Nanobody Mutations Against an HPt Domain-Containing Protein

The target is an HPt domain-containing protein from Psychrosphaera, and the binder is a nanobody; residues are numbered sequentially along each chain as shown.

Target sequence: MTIAALQSIDGLDLKTGLTNCMDDEQLYKDVISMFVIQLDQDIPMVRQFYNTQDWIGLGKACHGIKGAAASVGAHIVQDASAELEKAGKENNGDVINSQFEQYIVLLESFKAQISAAI
Starting nanobody, the first baseline: QVQLQESGGGLVMTGGSLRLSCAVSGRTLDLLFIAWFRQAPGKEREFVSGMLWLTGTTYSADSVKDRFTISRDKTKNTVYLQMNSLKPEDTAVYYCAAFDFFSGGPIGKESAYAYWGQGTQVTVSS

Co-folded model of the target and the binder:
């Protein structure tokens, strides 16, 4: 079993992800596959919170995505999620409005790239 | 929101076997990693064995992988730890724990686990 195709994904730190998975490549492949499943469920939820201006709810959803991203080593997703989590906690709609579309594009891009590689 | 209940501990002689059970309730298990940890007196909790519920794929610490086998019964939402060739150094309280990806963190570390059972004592006598 190989995870070599994942090396081409910019913003995905395989070394950190493998370390988090006890250096087991099969475990990492399974965990990052579950990350895709989670993104598939979470993207519509984040959109719904945005569309209803539920900034607290959006921040909580981003907290979950931040944690999952950290586990697999997706540091770009982790960092973007942390910014929106903070903005959500602060009820800062201006920050959220300025970043939301780029965040969704980022999540969809990671979902697509990981799905293609596994 | 996840509830874990261990059973099957007890006293056993060196070389003997025990099977631990962990009944899981409260939510769907599909995105959980269910693990056994153990804690000997005066020591930190250490990872023993775990599995991804969805795939059934298992992972065990090197110290036990020749002797312990983790399995599941999907109809009972239960995870089992079959412990064979038991040694006195296996004496510990054994805990069932669940990792939820919303918590994040390294799967092999106790700090990553949000849900814990109360533990079951395993004592291996000479």
């Amino acid at each position: 079993m190989t995870i070599a195709a994942l090396q081409s994904i910019d913003g995905l730190d395989l070394k950190t992800g493998l370390t988090n998975c006890m250096d087991d490549e099969q475990l990492y492949k399974d965990v990052i596959s579950m990350f895709v499943i989670q993104l598939d469920q979470d993207i519509p939820m984040v959109r719904q919170f945005y569309n209803t201006q539920d900034w607290i709810g959006l921040g909580k959803a981003c907290h979950g995505i931040k944690g999952a991203a950290a586990s697999v080593g997706a540091h770009i997703v982790q960092d973007a999620s942390a910014e929106l989590e903070k903005a959500g906690k602060e009820n800062n709609g201006d920050v959220i409005n300025s970043q939301f579309e780029q965040y969704i594009v980022l999540l969809e891009s990671f979902k697509a790239q990981i799905s293609a590689a596994i | 929101q996840v509830q874990l209940q261990e059973s099957g501990g007890g006293l056993v002689m060196t070389g003997g076997s025990l099977r631990l059970s962990c009944a899981v309730s409260g939510r769907t298990l599909d995105l959980l990693f269910i693990a056994w940890f153990r804690q000997a007196p005066g020591k930190e909790r250490e990872f023993v064995s775990g599995m991804l519920w969805l795939t059934g794929t298992t992972y065990s610490a090197d110290s036990v992988k020749d002797r312990f086998t983790i399995s599941r019964d999907k109809t009972k939402n239960t995870v089992y730890l079959q412990m064979n060739s038991l040694k006195p150094e296996d004496t510990a309280v054994y805990y069932c724990a669940a990792f939820d990806f919303f918590s994040g963190g390294p799967i092999g570390k106790e700090s990553a686990y949000a849900y814990w059972g109360q533990g079951t004592q395993v004592t291996v006598s000479s």

The structures and outcomes described here are all computed by a structural model, not measured; they are likely, but unverified.

The first mutant carries L to E at position 52, in CDR2. In the baseline, L52 rests against the target's L27, D30 and M34, a mostly greasy patch with one acid in it. The mutant scores far below the baseline, which stays unchanged. The model finds no reliable placement for E52, so there are no new contacts to read. A likely reason is charge: glutamate brings a negative group to a spot that offers two nonpolar side chains and the like-charged D30.

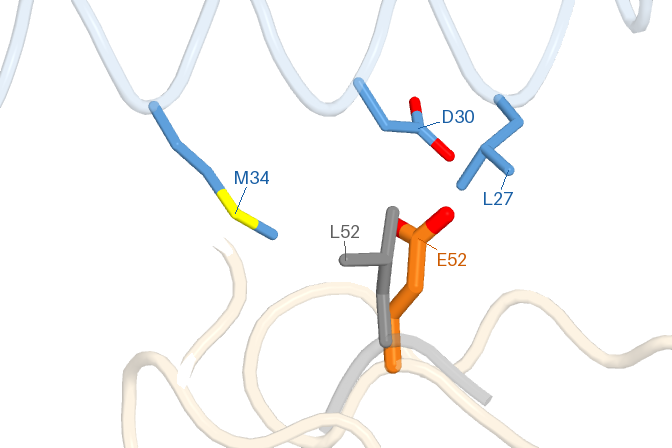
L52E, with the old side chain in gray, the new one in orange and the target's L27, D30 and M34 in blue. Here and below, any dashes link polar atoms that lie close in one sampled model; some don't hold up in repeat predictions, and the text doesn't count them.

The next mutant changes G to L at position 108, in CDR3. G108 has no side chain and makes only slight contact with the target's N20 and M22. Predicted affinity is lower than the baseline's, and the mutation is not kept. Again the model gives no dependable position for the new residue. Leucine is much larger than glycine, and the loop may have no room for it here, though without a clear pose this remains a guess.

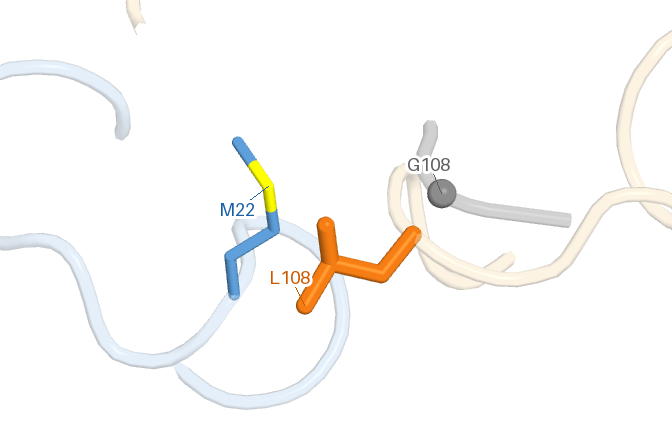
G108L, shown beside the target's M22.

At position 104, also in CDR3, the mutation is G to D. G104 lies close to the target's G67 and S71 but touches them only lightly. The mutant scores below the baseline, which is retained. D104 has no trustworthy pose either. The change adds both bulk and a negative charge where there was only a hydrogen, and either could be responsible.

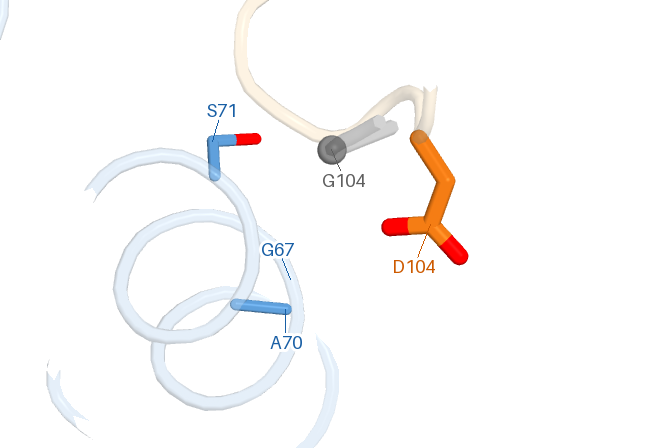
G104D, shown with the target's G67, A70 and S71.

Two mutations come together in the following mutant: T to R at position 57 in CDR2, and I to Y at position 107 in CDR3. T57 hydrogen-bonds to the target's D30, while I107 pairs with the target's N20, backbone to backbone. The double mutant scores above the baseline and replaces it. R57 now forms a salt bridge with D30 and also lies against Q26. Y107 keeps the backbone pairing with N20 and adds contacts with L27 and V31. Elsewhere, the binder's F101 gains the target's F35 but gives up a backbone hydrogen bond with A68. Opposite charges at 57 and a larger aromatic surface at 107 both plausibly help, but this mutant cannot divide the credit between them.

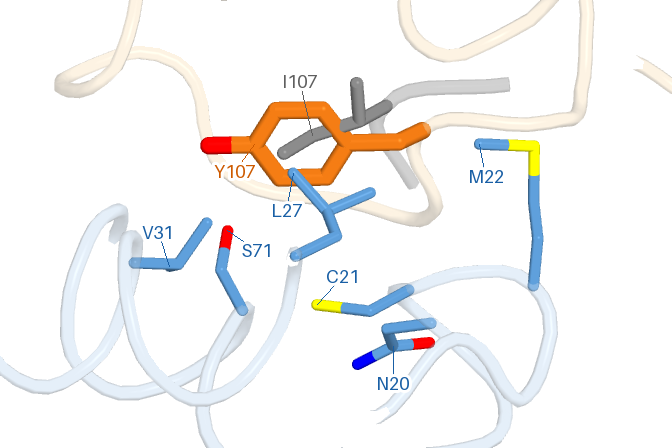
I107Y, shown with the target's N20, C21, M22, L27, V31 and S71.

With R57 and Y107 now in the baseline, T becomes Q at position 55 in CDR2. T55 has no lasting contact with the target. The mutation is predicted to stabilize the complex, and it is carried forward. Q55 lies against the target's M34. The longer side chain probably reaches a surface that threonine was too short to touch.

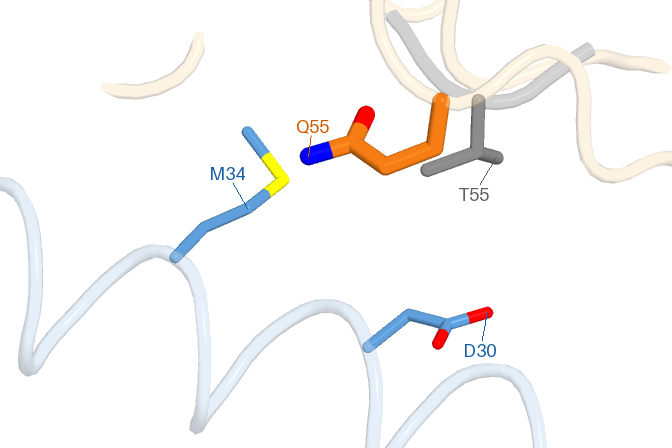
T55Q, shown with the target's D30 and M34.

Another double mutant alters CDR3, with F to W at position 102 and G to S at position 105. F102 sits against the target's Q38 and G64, and the backbone of G105 hydrogen-bonds to S71. Predicted affinity is much lower, so the baseline stands. W102 keeps Q38 but trades G64 for A68, and S105 has no steady contact. The neighboring G104 takes over the backbone hydrogen bond to S71, yet L52 loses M34 and F101 loses both F35 and Q38. The added bulk may disturb the neighboring contacts, but the two mutations are not separated here.

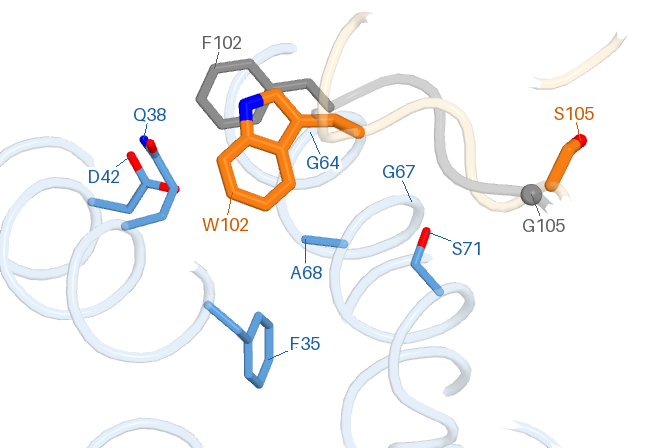
F102W and G105S, shown with the target's F35, Q38, D42, G64, G67, A68 and S71.

The mutation Y to I at position 107 tests that tyrosine by itself. In the baseline, Y107 pairs with N20 through its backbone and lies against the target's L27 and V31. Without the tyrosine, the mutant scores far below the baseline, which is kept. I107 retains the backbone pairing but neither side-chain contact, although the binder's F101 picks up V31. The loss points to the tyrosine's large aromatic side chain, since the backbone pairing is the same in both.

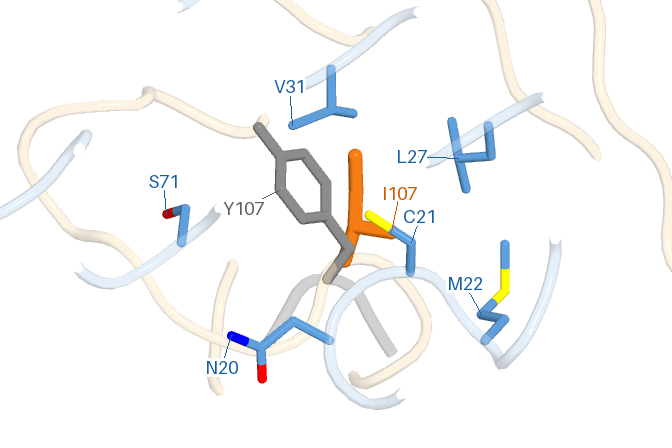
Y107I, shown with the target's N20, C21, M22, L27, V31 and S71.

Position 104 is changed again, this time from G to Y. As before, G104 has only slight contact with the target's G67 and S71. The mutation is predicted to destabilize the complex strongly and is dropped. This happens even though Y104 gains a good deal: it touches V31, Q38, A68 and S71 and hydrogen-bonds to Q38. In exchange, L52 loses L27, and G105 loses its backbone hydrogen bond to S71. The large ring probably claims space at the expense of its neighbors, so a residue rich in contacts can still sit in a poorer interface.

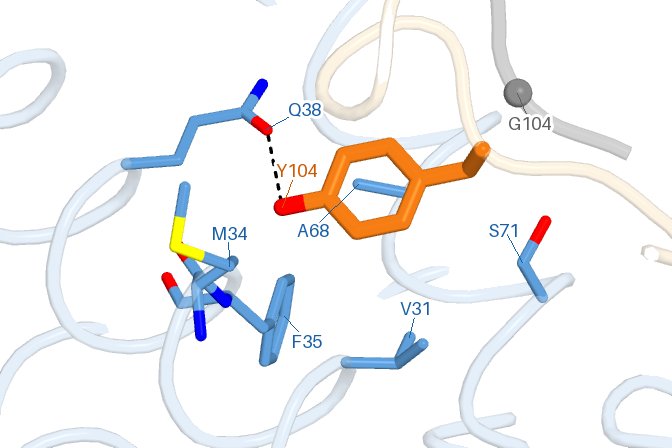
G104Y, with the old binder laid onto the new pose and the target's V31, M34, F35, Q38, A68 and S71 shown.

In CDR2, Y becomes N at position 59. Y59 lies against the target's D24 and L27 and hydrogen-bonds to D30. The mutant falls far below the baseline, which does not change. N59 hydrogen-bonds to D24 but no longer touches L27 or D30. Some neighbors gain contacts: Q55 reaches D30, F101 reaches V31 and F102 reaches A68, while F101 lets go of Q38. Asparagine is small and polar, and it probably cannot replace the nonpolar surface that tyrosine offered.

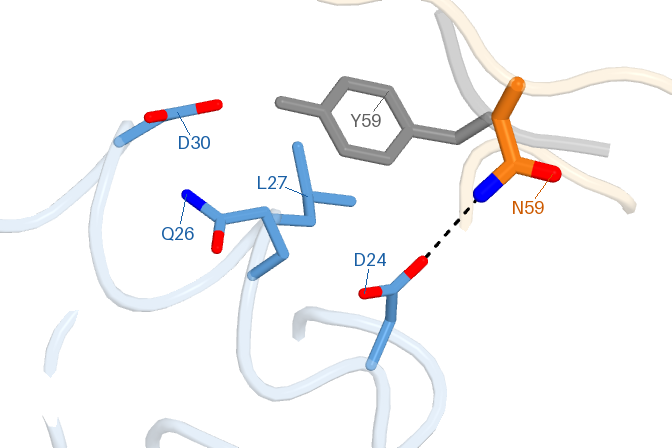
Y59N, shown with the target's D24, Q26, L27 and D30.

G to L at position 108 returns, now on the improved baseline. G108 still makes only faint contact with the target's N20 and M22. Predicted affinity is much lower, and glycine stays. As on the starting design, the model offers no reliable pose for L108. The changes made elsewhere have not made leucine acceptable here, which fits the idea that its size is the problem.

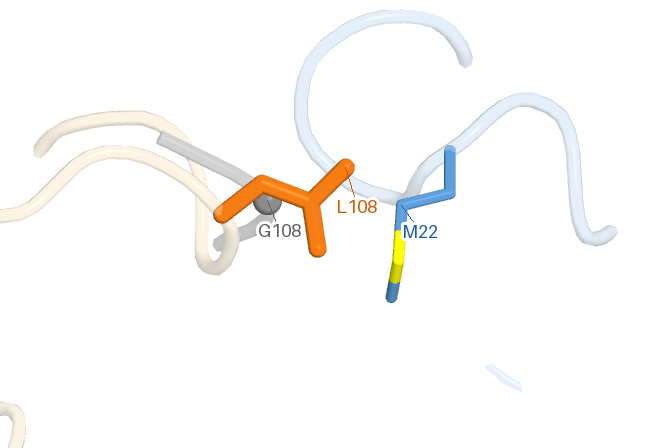
G108L on the later baseline, shown beside the target's M22.

The next mutant pairs L to D at position 31, in CDR1, with Y to N at position 59. L31 brushes the target's M34 and Q38, while Y59 has the contacts with D24, L27 and D30 already described. The pair scores far below the baseline and is set aside. D31 makes no lasting contact. N59 touches M22 and D24 and hydrogen-bonds to D24. R57 gains L27 and F101 gains V31, but F101 loses Q38, Y107 loses L27 and G105 loses its backbone hydrogen bond to S71. Y59N alone already gave a large drop, so the share due to D31 is unclear, though a charged residue is an unlikely partner for M34.

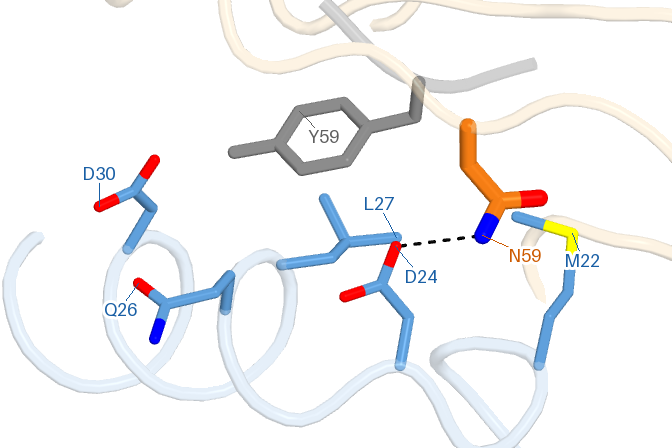
Y59N from the double mutant with L31D, shown with the target's M22, D24, Q26, L27 and D30.

Position 31 is then changed alone, from L to A. L31's contacts with the target's M34 and Q38 are slight to begin with. Even so, the mutant scores below the baseline, and leucine remains. A31 has no steady contact. F101 exchanges Q38 for V31, and the backbone hydrogen bond from G105 to S71 disappears. Alanine's smaller nonpolar surface may leave this edge of the interface less well filled.

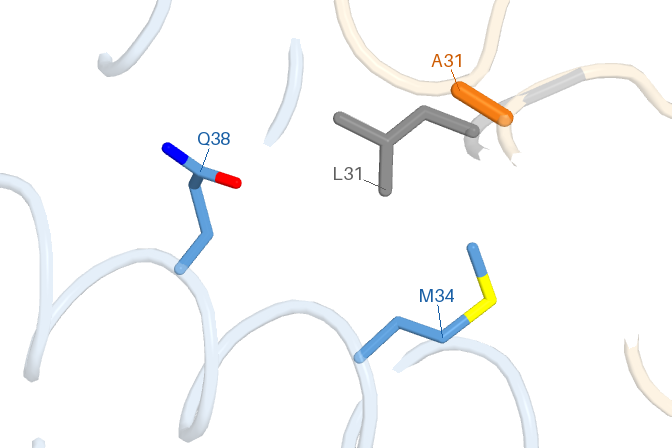
L31A, shown with the target's M34 and Q38.

At position 101 in CDR3, F is replaced by L. F101 lies against four target residues, M34, F35, Q38 and A68. The complex is predicted to be strongly destabilized, so the baseline keeps its phenylalanine. L101 holds only M34. F102 moves onto M34, F35 and A68 but leaves G64, L52 loses M34, and G105 loses its hydrogen bond to S71. Leucine is nonpolar too, so the likely shortfall is the size and flat aromatic face of phenylalanine.

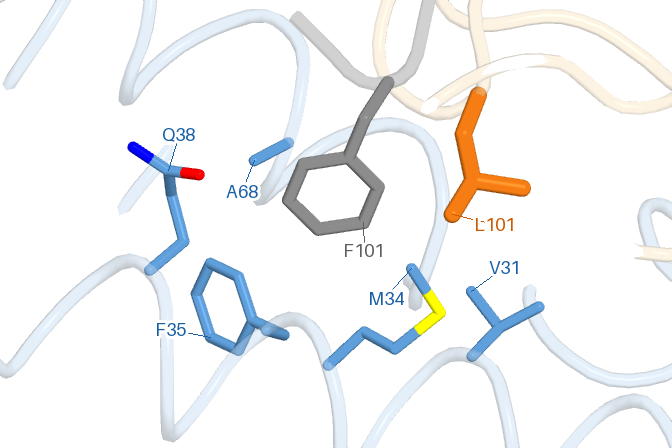
F101L, shown with the target's V31, M34, F35, Q38 and A68.

Position 59 is revisited with Y to V. The baseline's Y59 touches the target's D24 and L27 and hydrogen-bonds to D30. This mutant has higher predicted affinity than the baseline and takes its place. V59 lies against M22 and D24, and the hydrogen bond to D30 is gone, though R57 still bridges to that acid. F33 and R57 both gain L27, L52 gains V31, and Y107 loses L27. Valine is smaller than tyrosine but, unlike asparagine, nonpolar, which probably suits a site beside M22.

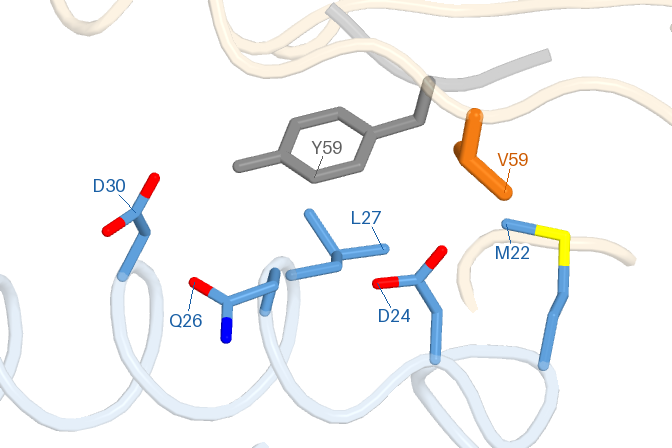
Y59V, shown with the target's M22, D24, Q26, L27 and D30.

With V59 in place, Y to I at position 107 is tried once more. Y107 now pairs with N20 through its backbone and touches the target's V31. The mutant again scores far below the baseline, which survives intact. I107 keeps the backbone pairing and finds new contacts with C21 and M22, while V59 gains L27. On contacts alone this looks like a fair exchange, so they do not fully explain the drop; the loss of aromatic surface is the likeliest common factor in both tests.

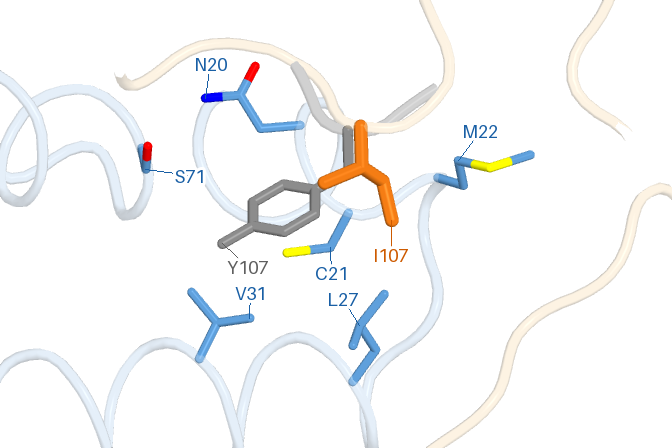
Y107I on the V59 baseline, shown with the target's N20, C21, M22, L27, V31 and S71.

F becomes L at position 102. F102 rests against the target's Q38 and G64. The mutation is predicted to stabilize the complex, and L102 joins the baseline. It touches the same two residues, while F101 gains V31 and Y107 gains C21. A smaller nonpolar side chain seems to be enough here, and it may let the neighboring aromatic residues settle better.

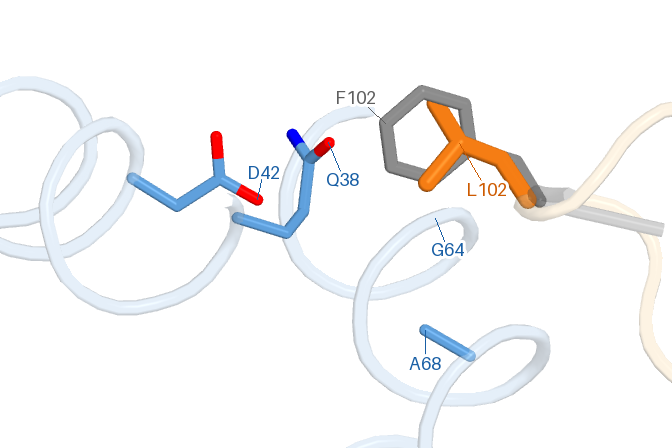
F102L, shown with the target's Q38, D42, G64 and A68.

The last mutant combines F to L at position 101 with L to W at position 102, moving the large aromatic group one residue along. F101 lies against the target's V31, M34, F35 and A68, and L102 against Q38 and G64. Predicted affinity is far lower, and the baseline holds. L101 keeps only M34, with a backbone hydrogen bond to S71. W102 covers V31, M34, F35, Q38, A68 and S71 and hydrogen-bonds to Q38. Y107 gains N20 and L27, but L52 loses D30 and P106 loses N20. W102 takes over much of F101's surface without making up for it, so the position of the aromatic residue appears to matter as well as its presence.

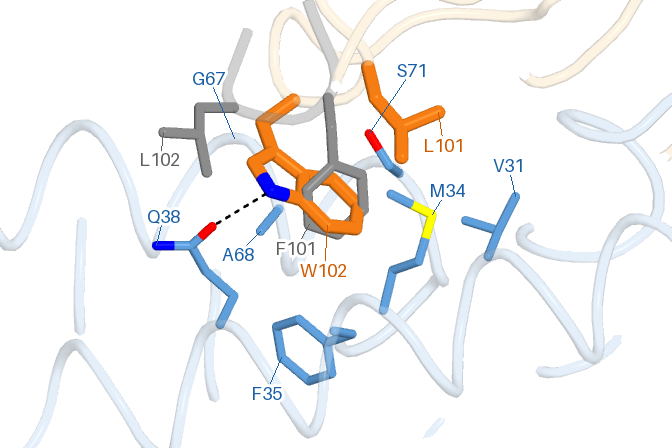
L102W and F101L, shown with the target's V31, M34, F35, Q38, G67, A68 and S71.

The best design overall is therefore the baseline that carries T55Q, T57R, Y59V, F102L and I107Y. It scores far above the starting nanobody, and its predicted interface is a confident one.

Final nanobody: QVQLQESGGGLVMTGGSLRLSCAVSGRTLDLLFIAWFRQAPGKEREFVSGMLWLQGRTVSADSVKDRFTISRDKTKNTVYLQMNSLKPEDTAVYYCAAFDFLSGGPYGKESAYAYWGQGTQVTVSS

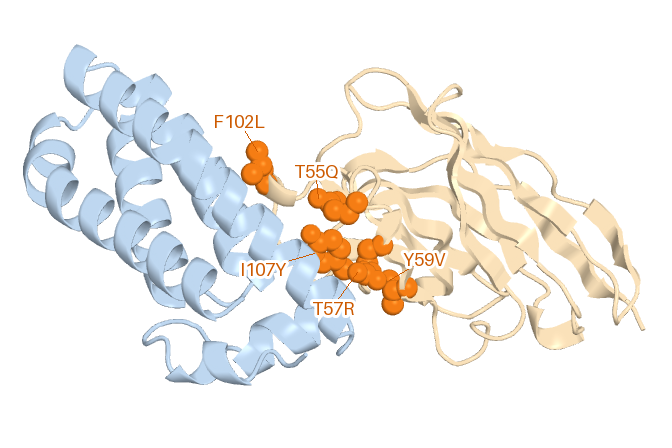
The whole final complex, with the target in pale blue, the binder in pale orange and the side chains that differ from the start as orange spheres.

Taken together, the predictions favor a binder that sets nonpolar and aromatic side chains against the target's helices and places one positive charge opposite D30. Position 101 carries much of the interface and calls for phenylalanine, which meets V31, M34, F35 and A68; leucine there does badly, with or without tryptophan next door. Position 107 favors tyrosine over isoleucine on both baselines where the two are compared alone. Position 102 does well with leucine, while tryptophan appears only in poor double mutants, so its own effect is not isolated.

In CDR2, position 52 should stay nonpolar, facing L27, D30 and M34, and should not be acidic. Position 55 gains from a side chain long enough to reach M34, such as glutamine. Arginine at 57 suits D30, though it arrived together with Y107 and was never tested alone. Position 59 prefers valine to tyrosine, and asparagine is best avoided. In CDR1, leucine at 31 is worth keeping despite its light contact.

Finally, the predictions favor leaving the glycines at 104 and 108 alone, since every larger residue tried at either one lowers the score. The glycine at 105 supplies a backbone hydrogen bond to S71 and is a sensible one to keep, although its only replacement came paired with a tryptophan. The broader lesson is to judge a mutation by the whole interface: new contacts at one position can cost more at its neighbors than they bring.